User: A phenylalanine on a target helix, surrounded by binder side chains, marks this site on exopolysaccharide glucosyl ketal-pyruvate-transferase from Pseudomonadota.

Target: MKLYYYRGDKPNFGDDLNPWMWPKLLPGVWDDNPNEMFLGIGSIIFDSHPKQANKIVFGAGYGGYTPLPVIDDKWKFYFVRGLQTARECKLDPSMALGDSAILLRSCITERPAKVHKVSFMPHFESTYDGNWRLACQLAGVHYIDPTATVDQTLQDILSSELLITEAMHGAIVADALRVPFVAVEPIQQRHHMKWFDWASALDLDLRPQPLAASSMVEALMKKAGPNEALVVRIRANRRFLRLVPKRFAQGAAESLLKLSRIEPQLSGDANMERAHSRMLEKVELLKADLRAAAPLVRSAG

Starting minibinder: MDDFFPFNDDFIRFLEFMLEATDETLEDEIRRLRRRRSSSNKTRADRNYERYQRRNLRRRRRFLRFLRRFLRDYFRHR

Folding the sequences together gives this model.
Amino acid sequence: MKLYYYRGDKPNFGDDLNPWMWPKLLPGVWDDNPNEMFLGIGSIIFDSHPKQANKIVFGAGYGGYTPLPVIDDKWKFYFVRGLQTARECKLDPSMALGDSAILLRSCITERPAKVHKVSFMPHFESTYDGNWRLACQLAGVHYIDPTATVDQTLQDILSSELLITEAMHGAIVADALRVPFVAVEPIQQRHHMKWFDWASALDLDLRPQPLAASSMVEALMKKAGPNEALVVRIRANRRFLRLVPKRFAQGAAESLLKLSRIEPQLSGDANMERAHSRMLEKVELLKADLRAAAPLVRSAG
Amino acid sequence: MDDFFPFNDDFIRFLEFMLEATDETLEDEIRRLRRRRSSSNKTRADRNYERYQRRNLRRRRRFLRFLRRFLRDYFRHR
């Protein structure tokens, strides 16, 4: 199978979980065959995937970033991220087990000591649109870089007593690993629908909190709403980052302090354990299906 | 180094563009929310996302009213 994951210009924790996690859970199945695509972690149910390729959906979601693909016999669904994805793909609701990053529960062998009372993880775009390093410094909150290595980011999340996060996989991973979190509204509105898809599978009543802008760029983006062309134009005007940057960073720091006092969320233990157990059954089912589809023992010589 | 820059005509012209572009987007969002609100097959996740969308819409409408007044006053004294 070919492991598919979204790859932008910079690393992103959520997408980078794919090459970190899947070789540990599914050893010996990764041969880069472009006709056998594995869709694990991400909002990667796209209409742009090659029509001839088999698409193996293993916890991915529909994020609304493309039109819905034509679901034909090339699409094999083992499970999906949430109830909205299941509905859009015309699947039974029982297929909505959750985000496959929950399987990290089977990959974490040791837990570090808690050394950060409050941490903040921005969306990876906010690392260059905002001033979150400075805002965290001013608030006394530990900054978690979503573009760092997966090992570093996992260590940072696990070392935190509380995670405030604009990154969806910050929340998903914190919840899966039983770290209480405060979800915040992403700066860009287009990134928020998928959070509710994930939360639906765990019966989590997700309550995202307002996040103050940490720059003029972010302030303008919040006012652009779902207008992607306007967001791109705002980002292109890098000079806006220099408009009152210290004032924005201070306001963002005050927002983080307020958020640190909000009652955090955590999904129910029973729902998380059920999601994890059901996903492990799907891992074994996939292994069995791959063995049944494998060629006969290679010919002698 | 002082990173503060005073507002200038280029930024004001950008705010004018933003006001026009955002007005068009708000109308489309209102129409989509009205169609979604009438659906009989809503999950809790659908209702929660719509609550967020409505809250965000109200904030942006308030901002647009402020921005329109600000720009009118700015050009009155030009």
């Amino acid at each position: 199978m070919k492991l598919y994951y979204y790859r932008g210009d910079k690393p992103n924790f959520g997408d980078d979980l794919n090459p970190w996690m899947w070789p540990k859970l599914l050893p010996g199945v990764w041969d880069d065959n472009p006709n056998e695509m594995f869709l694990g972690i991400g909002s990667i149910i796209f209409d742009s995937h090659p029509k001839q390729a088999n698409k193996i959906v293993f916890g991915a979601g529909y994020g609304g970033y493309t039109p819905l693909p034509v679901i034909d016999d090339k699409w094999k669904f083992y499970f999906v991220r949430g109830l909205q994805t299941a509905r859009e793909c015309k699947l039974d609701p029982s297929m909505a087990l959750g985000d496959s990053a929950i399987l990290l529960r089977s990959c974490i062998t040791e837990r570090p000591a808690k050394v950060h009372k409050v941490s903040f993880m921005p969306h990876f775009e906010s690392t260059y649109d905002g001033n979150w390093r400075l805002a965290c410094q001013l608030a006394g909150v530990h900054y978690i870089d979503p573009t760092a290595t997966v090992d570093q980011t996992l260590q940072d999340i696990l070392s935190s007593e509380l995670l405030i996060t604009e990154a969806m996989h910050g929340a998903i991973v914190a919840d899966a690993l039983r770290v209480p979190f405060v979800a915040v509204e992403p700066i860009q509105q287009r990134h928020h629908m998928k959070w509710f898809d994930w939360a639906s599978a765990l019966d989590l009543d997700l309550r995202p909190q307002p996040l103050a802008a940490s720059s003029m760029v972010e302030a303008l983006m919040k006012k652009a709403g779902p207008n992607e062309a306007l967001v791109v134009r705002i980002r292109a005007n890098r000079r806006f980052l220099r408009l009152v940057p210290k004032r924005f960073a201070q306001g963002a720091a005050e927002s983080l302090l307020k958020l640190s006092r909000i009652e955090p969320q955590l999904s129910g233990d029973a729902n998380m354990e059920r999601a994890h157990s059901r996903m492990l059954e799907k891992v074994e089912l996939l292994k069995a299906d791959l063995r049944a589809a494998a060629p006969l023992v290679r010919s002698a010589g | 180094m002082d990173d503060f820059f005073p507002f200038n005509d280029d930024f004001i012209r950008f705010l004018e563009f933003m006001l026009e572009a955002t007005d068009e987007t708000l109308e489309d969002e209102i129409r989509r929310l009205r169609r979604r609100r009438s659906s009989s097959n809503k999950t809790r996740a659908d209702r929660n996302y719509e609550r967020y969308q409505r809250r965000n819409l109200r904030r942006r409408r308030r901002f647009l009213r402020f921005l329109r007044r600000f720009l009118r006053d700015y050009f009155r004294h030009r």

How do they meet?

Advisor: The binder's second helix covers that residue, Phe196, and forms salt bridges nearby. Its first helix lies against a largely hydrophobic patch including target Leu220, Leu230 and Phe240. All structures and binding changes here are computed, not measured, and reflect how a predictive model rates each variant's interface.

User: With the starting binder as the reference, what do Phe11 to Lys, Tyr52 to Phe and Gln53 to Pro do?

Advisor: They bring a large predicted loss. Phe11 normally nestles against target Met216, Phe240 and Leu243, but this variant cannot be placed reliably. Charge in that greasy patch or proline within a helix could be responsible.

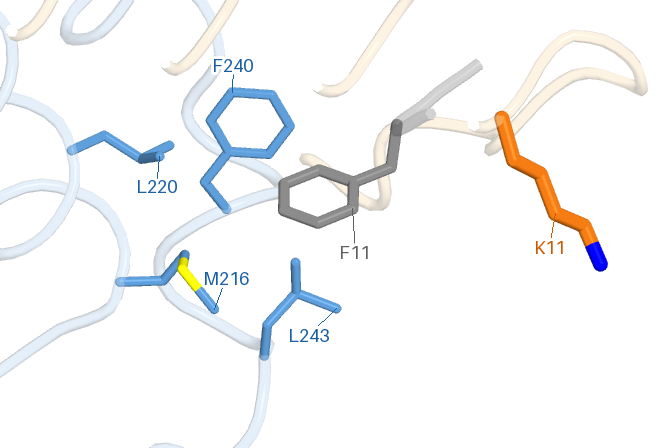
Phe11 to Lys, overlaid on the reference pose, with the old side chain gray, the new orange, and target residues including Met216 and Phe240 blue. In every panel, a dashed line is a polar contact in that particular model; the text goes by what most predictions agree on, which may be fewer bonds.

User: What about Ala45 to Gln, in the second helix?

Advisor: It scores below the reference. Alanine touches target Phe196, whereas glutamine meets Ala199 and Ser200 instead. Losing the ring contact may be the cost.

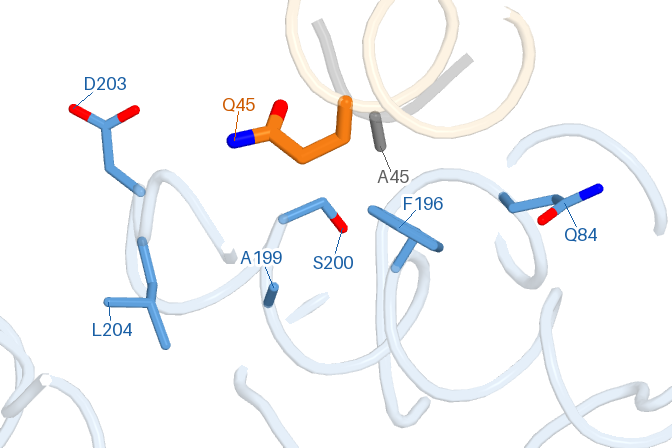
Ala45 to Gln beside target Phe196, Ala199 and Ser200.

User: And Thr43 to Tyr, Asn56 to Gln and Arg60 to Val?

Advisor: Predicted affinity is far lower, with no dependable pose. Thr43 and Asn56 only graze the target, while Arg60 hydrogen-bonds to the backbone of its Lys223. Valine's side chain cannot do that, though any of these mutations could contribute.

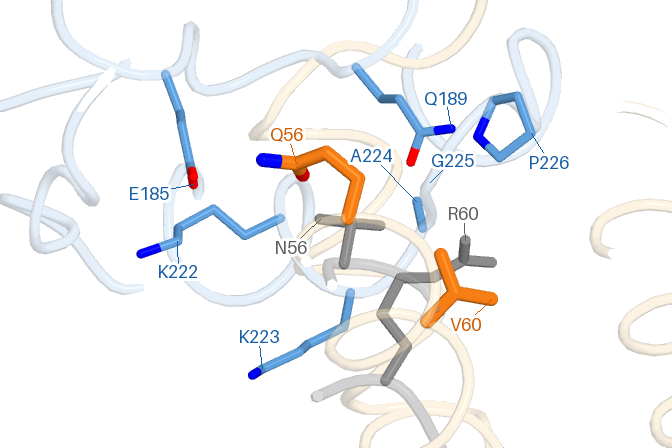
Arg60 to Val and Asn56 to Gln, overlaid near target Gln189 and Lys223.

User: How does Ala45 to Lys fare?

Advisor: It scores far below the reference, and its placement is uncertain. A long, charged side chain may fit poorly where alanine's methyl meets target Phe196.

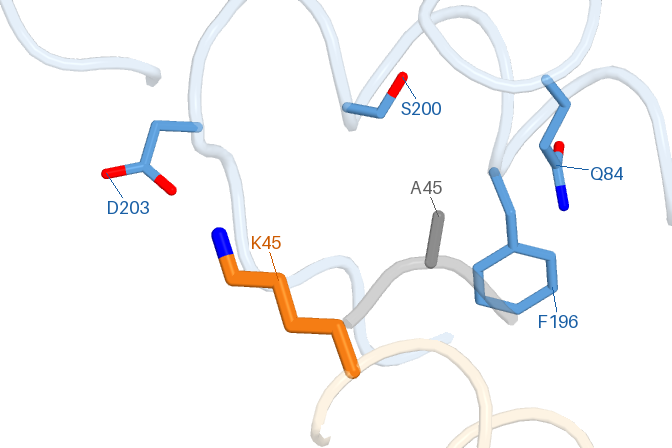
Ala45 to Lys, overlaid near target Phe196 and Asp203.

User: What about Leu15 to Val, in the first helix?

Advisor: The predicted loss is large. A glancing contact with target Leu220 disappears, while binder Ala45 gains one with target Ser200. These small changes hardly explain it; valine's lower helix propensity might.

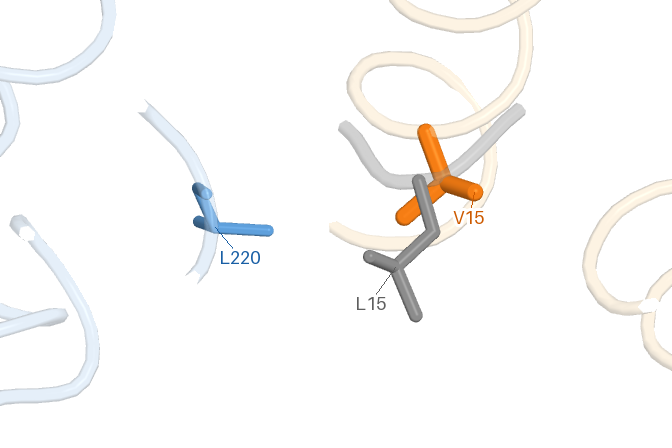
Leu15 to Val beside target Leu220.

User: And Tyr52 to Leu?

Advisor: It is predicted to bind more tightly and becomes the reference. Leucine keeps tyrosine's contacts with target Glu185, His192 and Phe196. Elsewhere, binder Phe14 gains target Leu220 and Asn237, and binder Ala45 gains target Ser200. The smaller hydrophobic side chain may let both helices settle better.

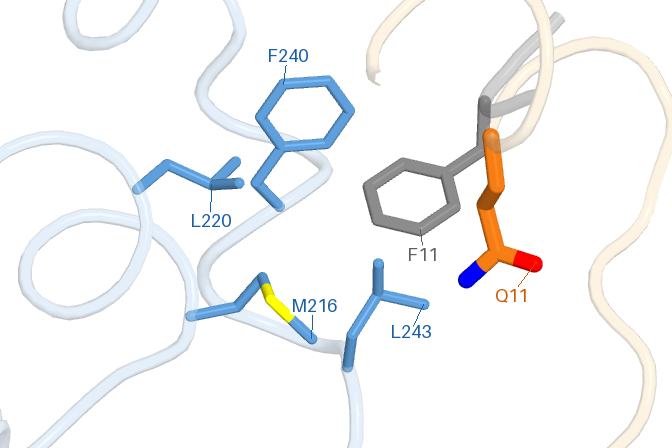
Phe11 to Gln, overlaid near target Met216, Phe240 and Leu243.

User: Before that reference change, there is another variant of the starting design. How do Phe11 to Gln, Arg44 to Leu and Arg59 to Trp compare with the start?

Advisor: They score far below it, without a reliable pose. They remove the ring against target Phe240 and the charges that pair with target Asp203 and Glu185, so the blame cannot be divided. Only Tyr52 to Leu is carried forward.

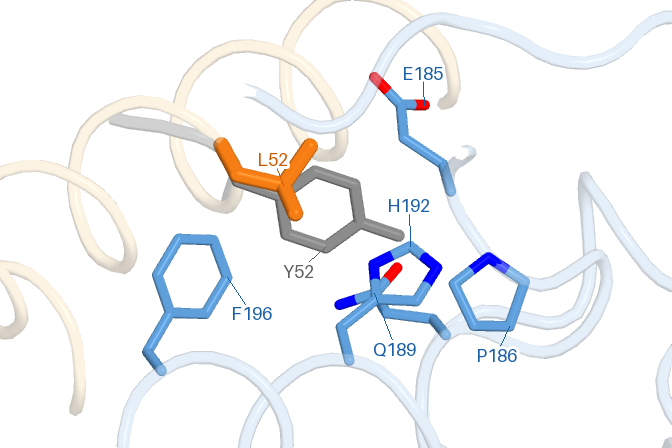
Tyr52 to Leu beside target Glu185, His192 and Phe196.

User: With Leu52 kept, what do Phe14 to Asp, Asp46 to Tyr and Tyr49 to Val do?

Advisor: The variant is predicted to bind far more weakly, and its position is unresolved. In the reference, Phe14 lies among target Leu220, Ile234 and Phe240, Asp46 pairs with target Arg87, and Tyr49 covers target His192, Met193 and Phe196. Both helices probably lose useful contacts.

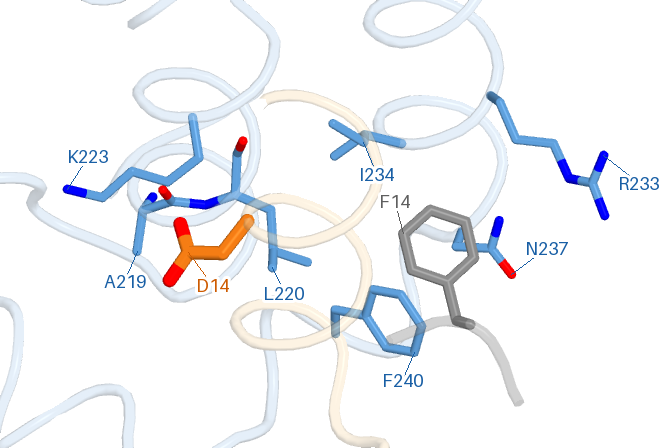
Phe14 to Asp, overlaid near target Leu220, Ile234 and Phe240.

User: What about Phe5 to Ile, in the opening loop?

Advisor: Predicted affinity is essentially unchanged, so the reference stays. Phenylalanine's contact with target Val244 goes, as does binder Phe14's with target Asn237, suggesting that neither matters much.

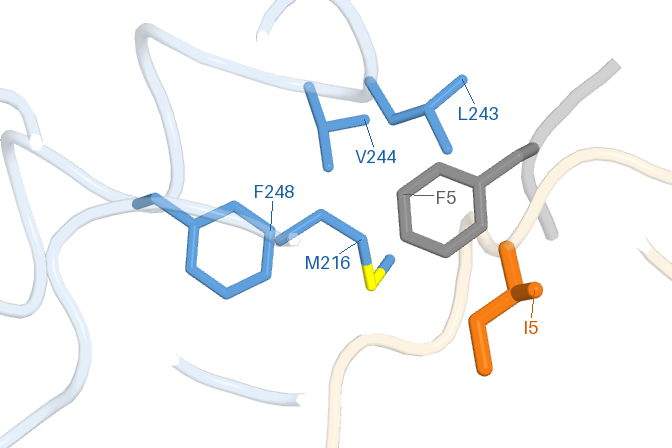
Phe5 to Ile near target Leu243 and Val244.

User: And Phe17 to Tyr, Met18 to Phe and Ser39 to Arg?

Advisor: Together they give a predicted gain and form the new reference. Tyr17 retains the contacts with target Leu230 and Arg233. Phe18 keeps methionine's contacts with target Lys223, Leu230 and Ile234 and adds Leu220 and Ala224, so its broad ring may fill the patch better. Unlike serine, Arg39 reaches from its loop to form a salt bridge with target Glu88, though close to the like-charged Arg87. Binder Ala21 gains a backbone hydrogen bond to target Asn227, while binder Phe14 loses target Asn237. No single mutation can be credited.

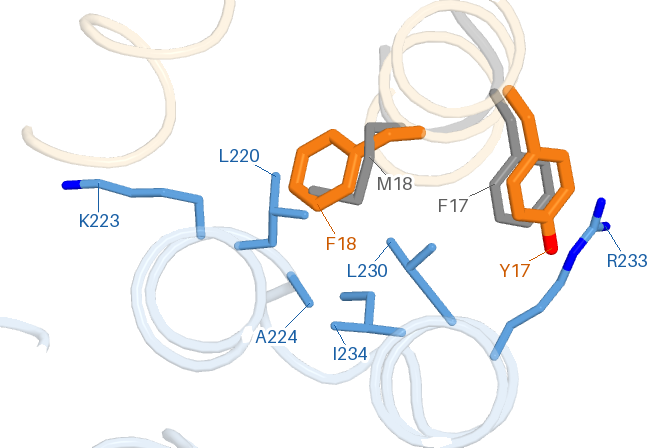
Met18 to Phe and Phe17 to Tyr beside target Leu220, Leu230 and Arg233.

User: From there, what about Phe14 to Tyr, Ala21 to Leu and Arg60 to Ser?

Advisor: This scores far below the reference, with no trustworthy pose. A hydroxyl may suit Phe14's mostly nonpolar surroundings poorly, leucine may crowd target Leu230 where alanine fits, and serine may fall short of target Gly225, which arginine touches.

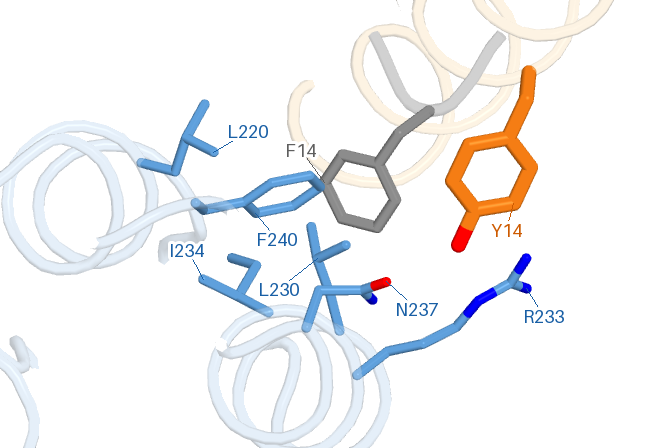
Phe14 to Tyr, overlaid near target Leu220, Ile234 and Phe240.

User: How does Ala45 to Gln fare on this reference?

Advisor: It scores about level and is not kept. Glutamine now preserves the contacts with target Phe196 and Ser200, adds Ala199, and hydrogen-bonds to the Leu204 backbone. Retaining Phe196 may explain why it is tolerated here but was costly earlier.

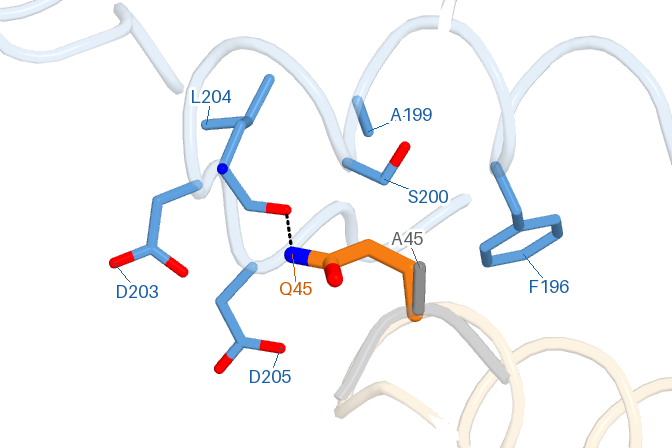
Ala45 to Gln beside target Phe196, Ser200 and Leu204.

User: What about Leu57 to Asn?

Advisor: Predicted affinity is far lower, and the model cannot place the binder with confidence. Leu57 has no consistent target contact, so the interface offers no explanation. Asparagine may destabilize the second helix or the binder's own packing.

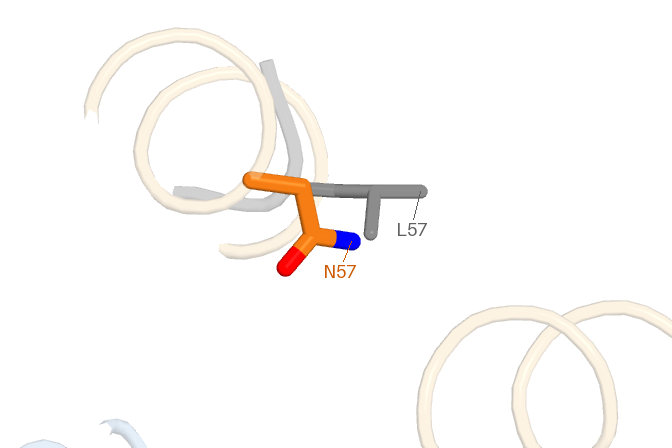
Leu57 to Asn, with no target residue close enough to draw.

User: And Glu27 to Arg, Ala45 to Gln and Gln53 to Glu?

Advisor: There is no appreciable predicted change, and the reference stands. Gln45 again touches target Phe196 and bonds to the Leu204 backbone. Binder positions 27 and 53 make no lasting target contact before or after, which may be why their charge changes are tolerated.

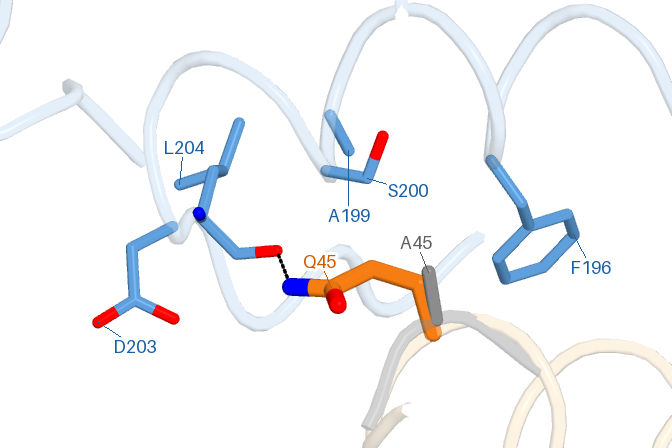
Ala45 to Gln beside target Phe196, Ala199 and Leu204.

User: What do Asp3 to Arg, Phe14 to Lys and Asn56 to His do?

Advisor: They cause a large predicted loss and leave the pose uncertain. In the reference, Asp3 rests against target Pro245 and Asn56 hydrogen-bonds to target His192. Replacing Phe14 with a positive charge among hydrophobic residues and beside target Arg233 is a plausible culprit, but it is not isolated.

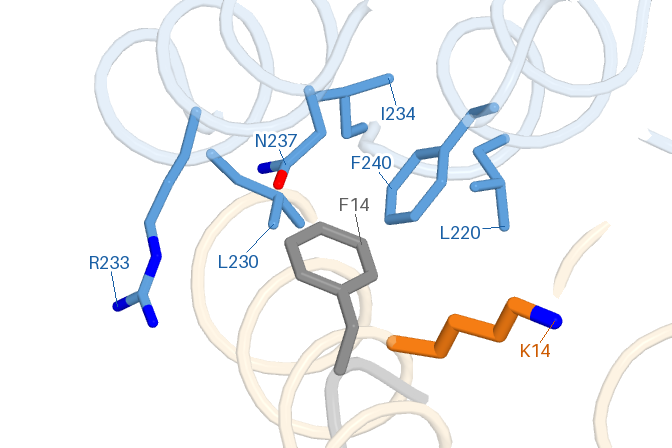
Phe14 to Lys, overlaid near target Leu220, Arg233 and Phe240.

User: And Tyr49 to His?

Advisor: It is predicted to bind far more weakly, with no settled arrangement. Tyrosine spans target His192, Met193 and Phe196, and the smaller, more polar imidazole probably covers that surface poorly.

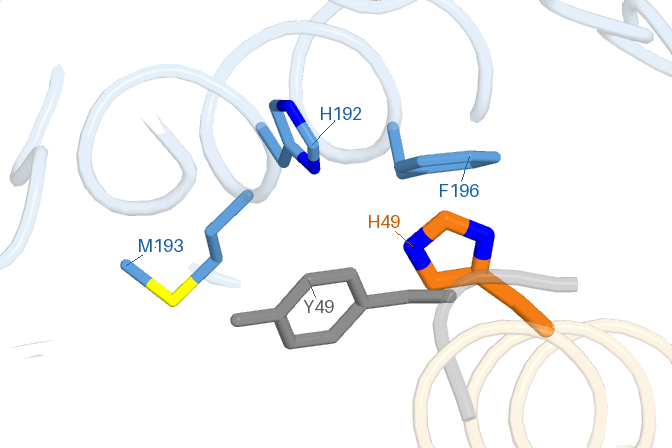
Tyr49 to His, overlaid near target His192, Met193 and Phe196.

User: Which design comes out best, and what does this target want?

Advisor: The best combines Phe17 to Tyr, Met18 to Phe, Ser39 to Arg and Tyr52 to Leu. It scores far above the start and has a confidently predicted interface.

Final sequence: MDDFFPFNDDFIRFLEYFLEATDETLEDEIRRLRRRRSRSNKTRADRNYERLQRRNLRRRRRFLRFLRRFLRDYFRHR

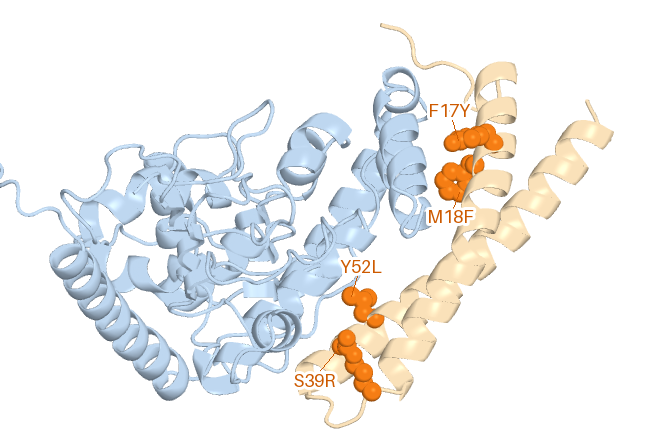
The final complex, with the target pale blue, the binder pale orange and the changed side chains as orange spheres.

The predictions favor an aromatic face on the first helix, with Phe11, Phe14, Tyr17 and Phe18 covering the patch around target Leu220, Leu230 and Phe240. Around target Phe196, they favor a large ring at binder position 49, leucine over tyrosine at 52, and alanine at 45, where glutamine is tolerated only in the later design. At the edges, the best design pairs Arg39 with target Glu88, Arg44 with target Asp203, Asp46 with target Arg87, and Arg55 and Arg59 with target Glu185, though none of these is tested alone.

The predictions argue against Lys45, His49, Val15 and Asn57 in the binder, the last two suggesting that leucines with little or no target contact can still matter. Polar or charged replacements for Phe11 and Phe14 also look unfavorable, although that evidence comes only from combined mutations.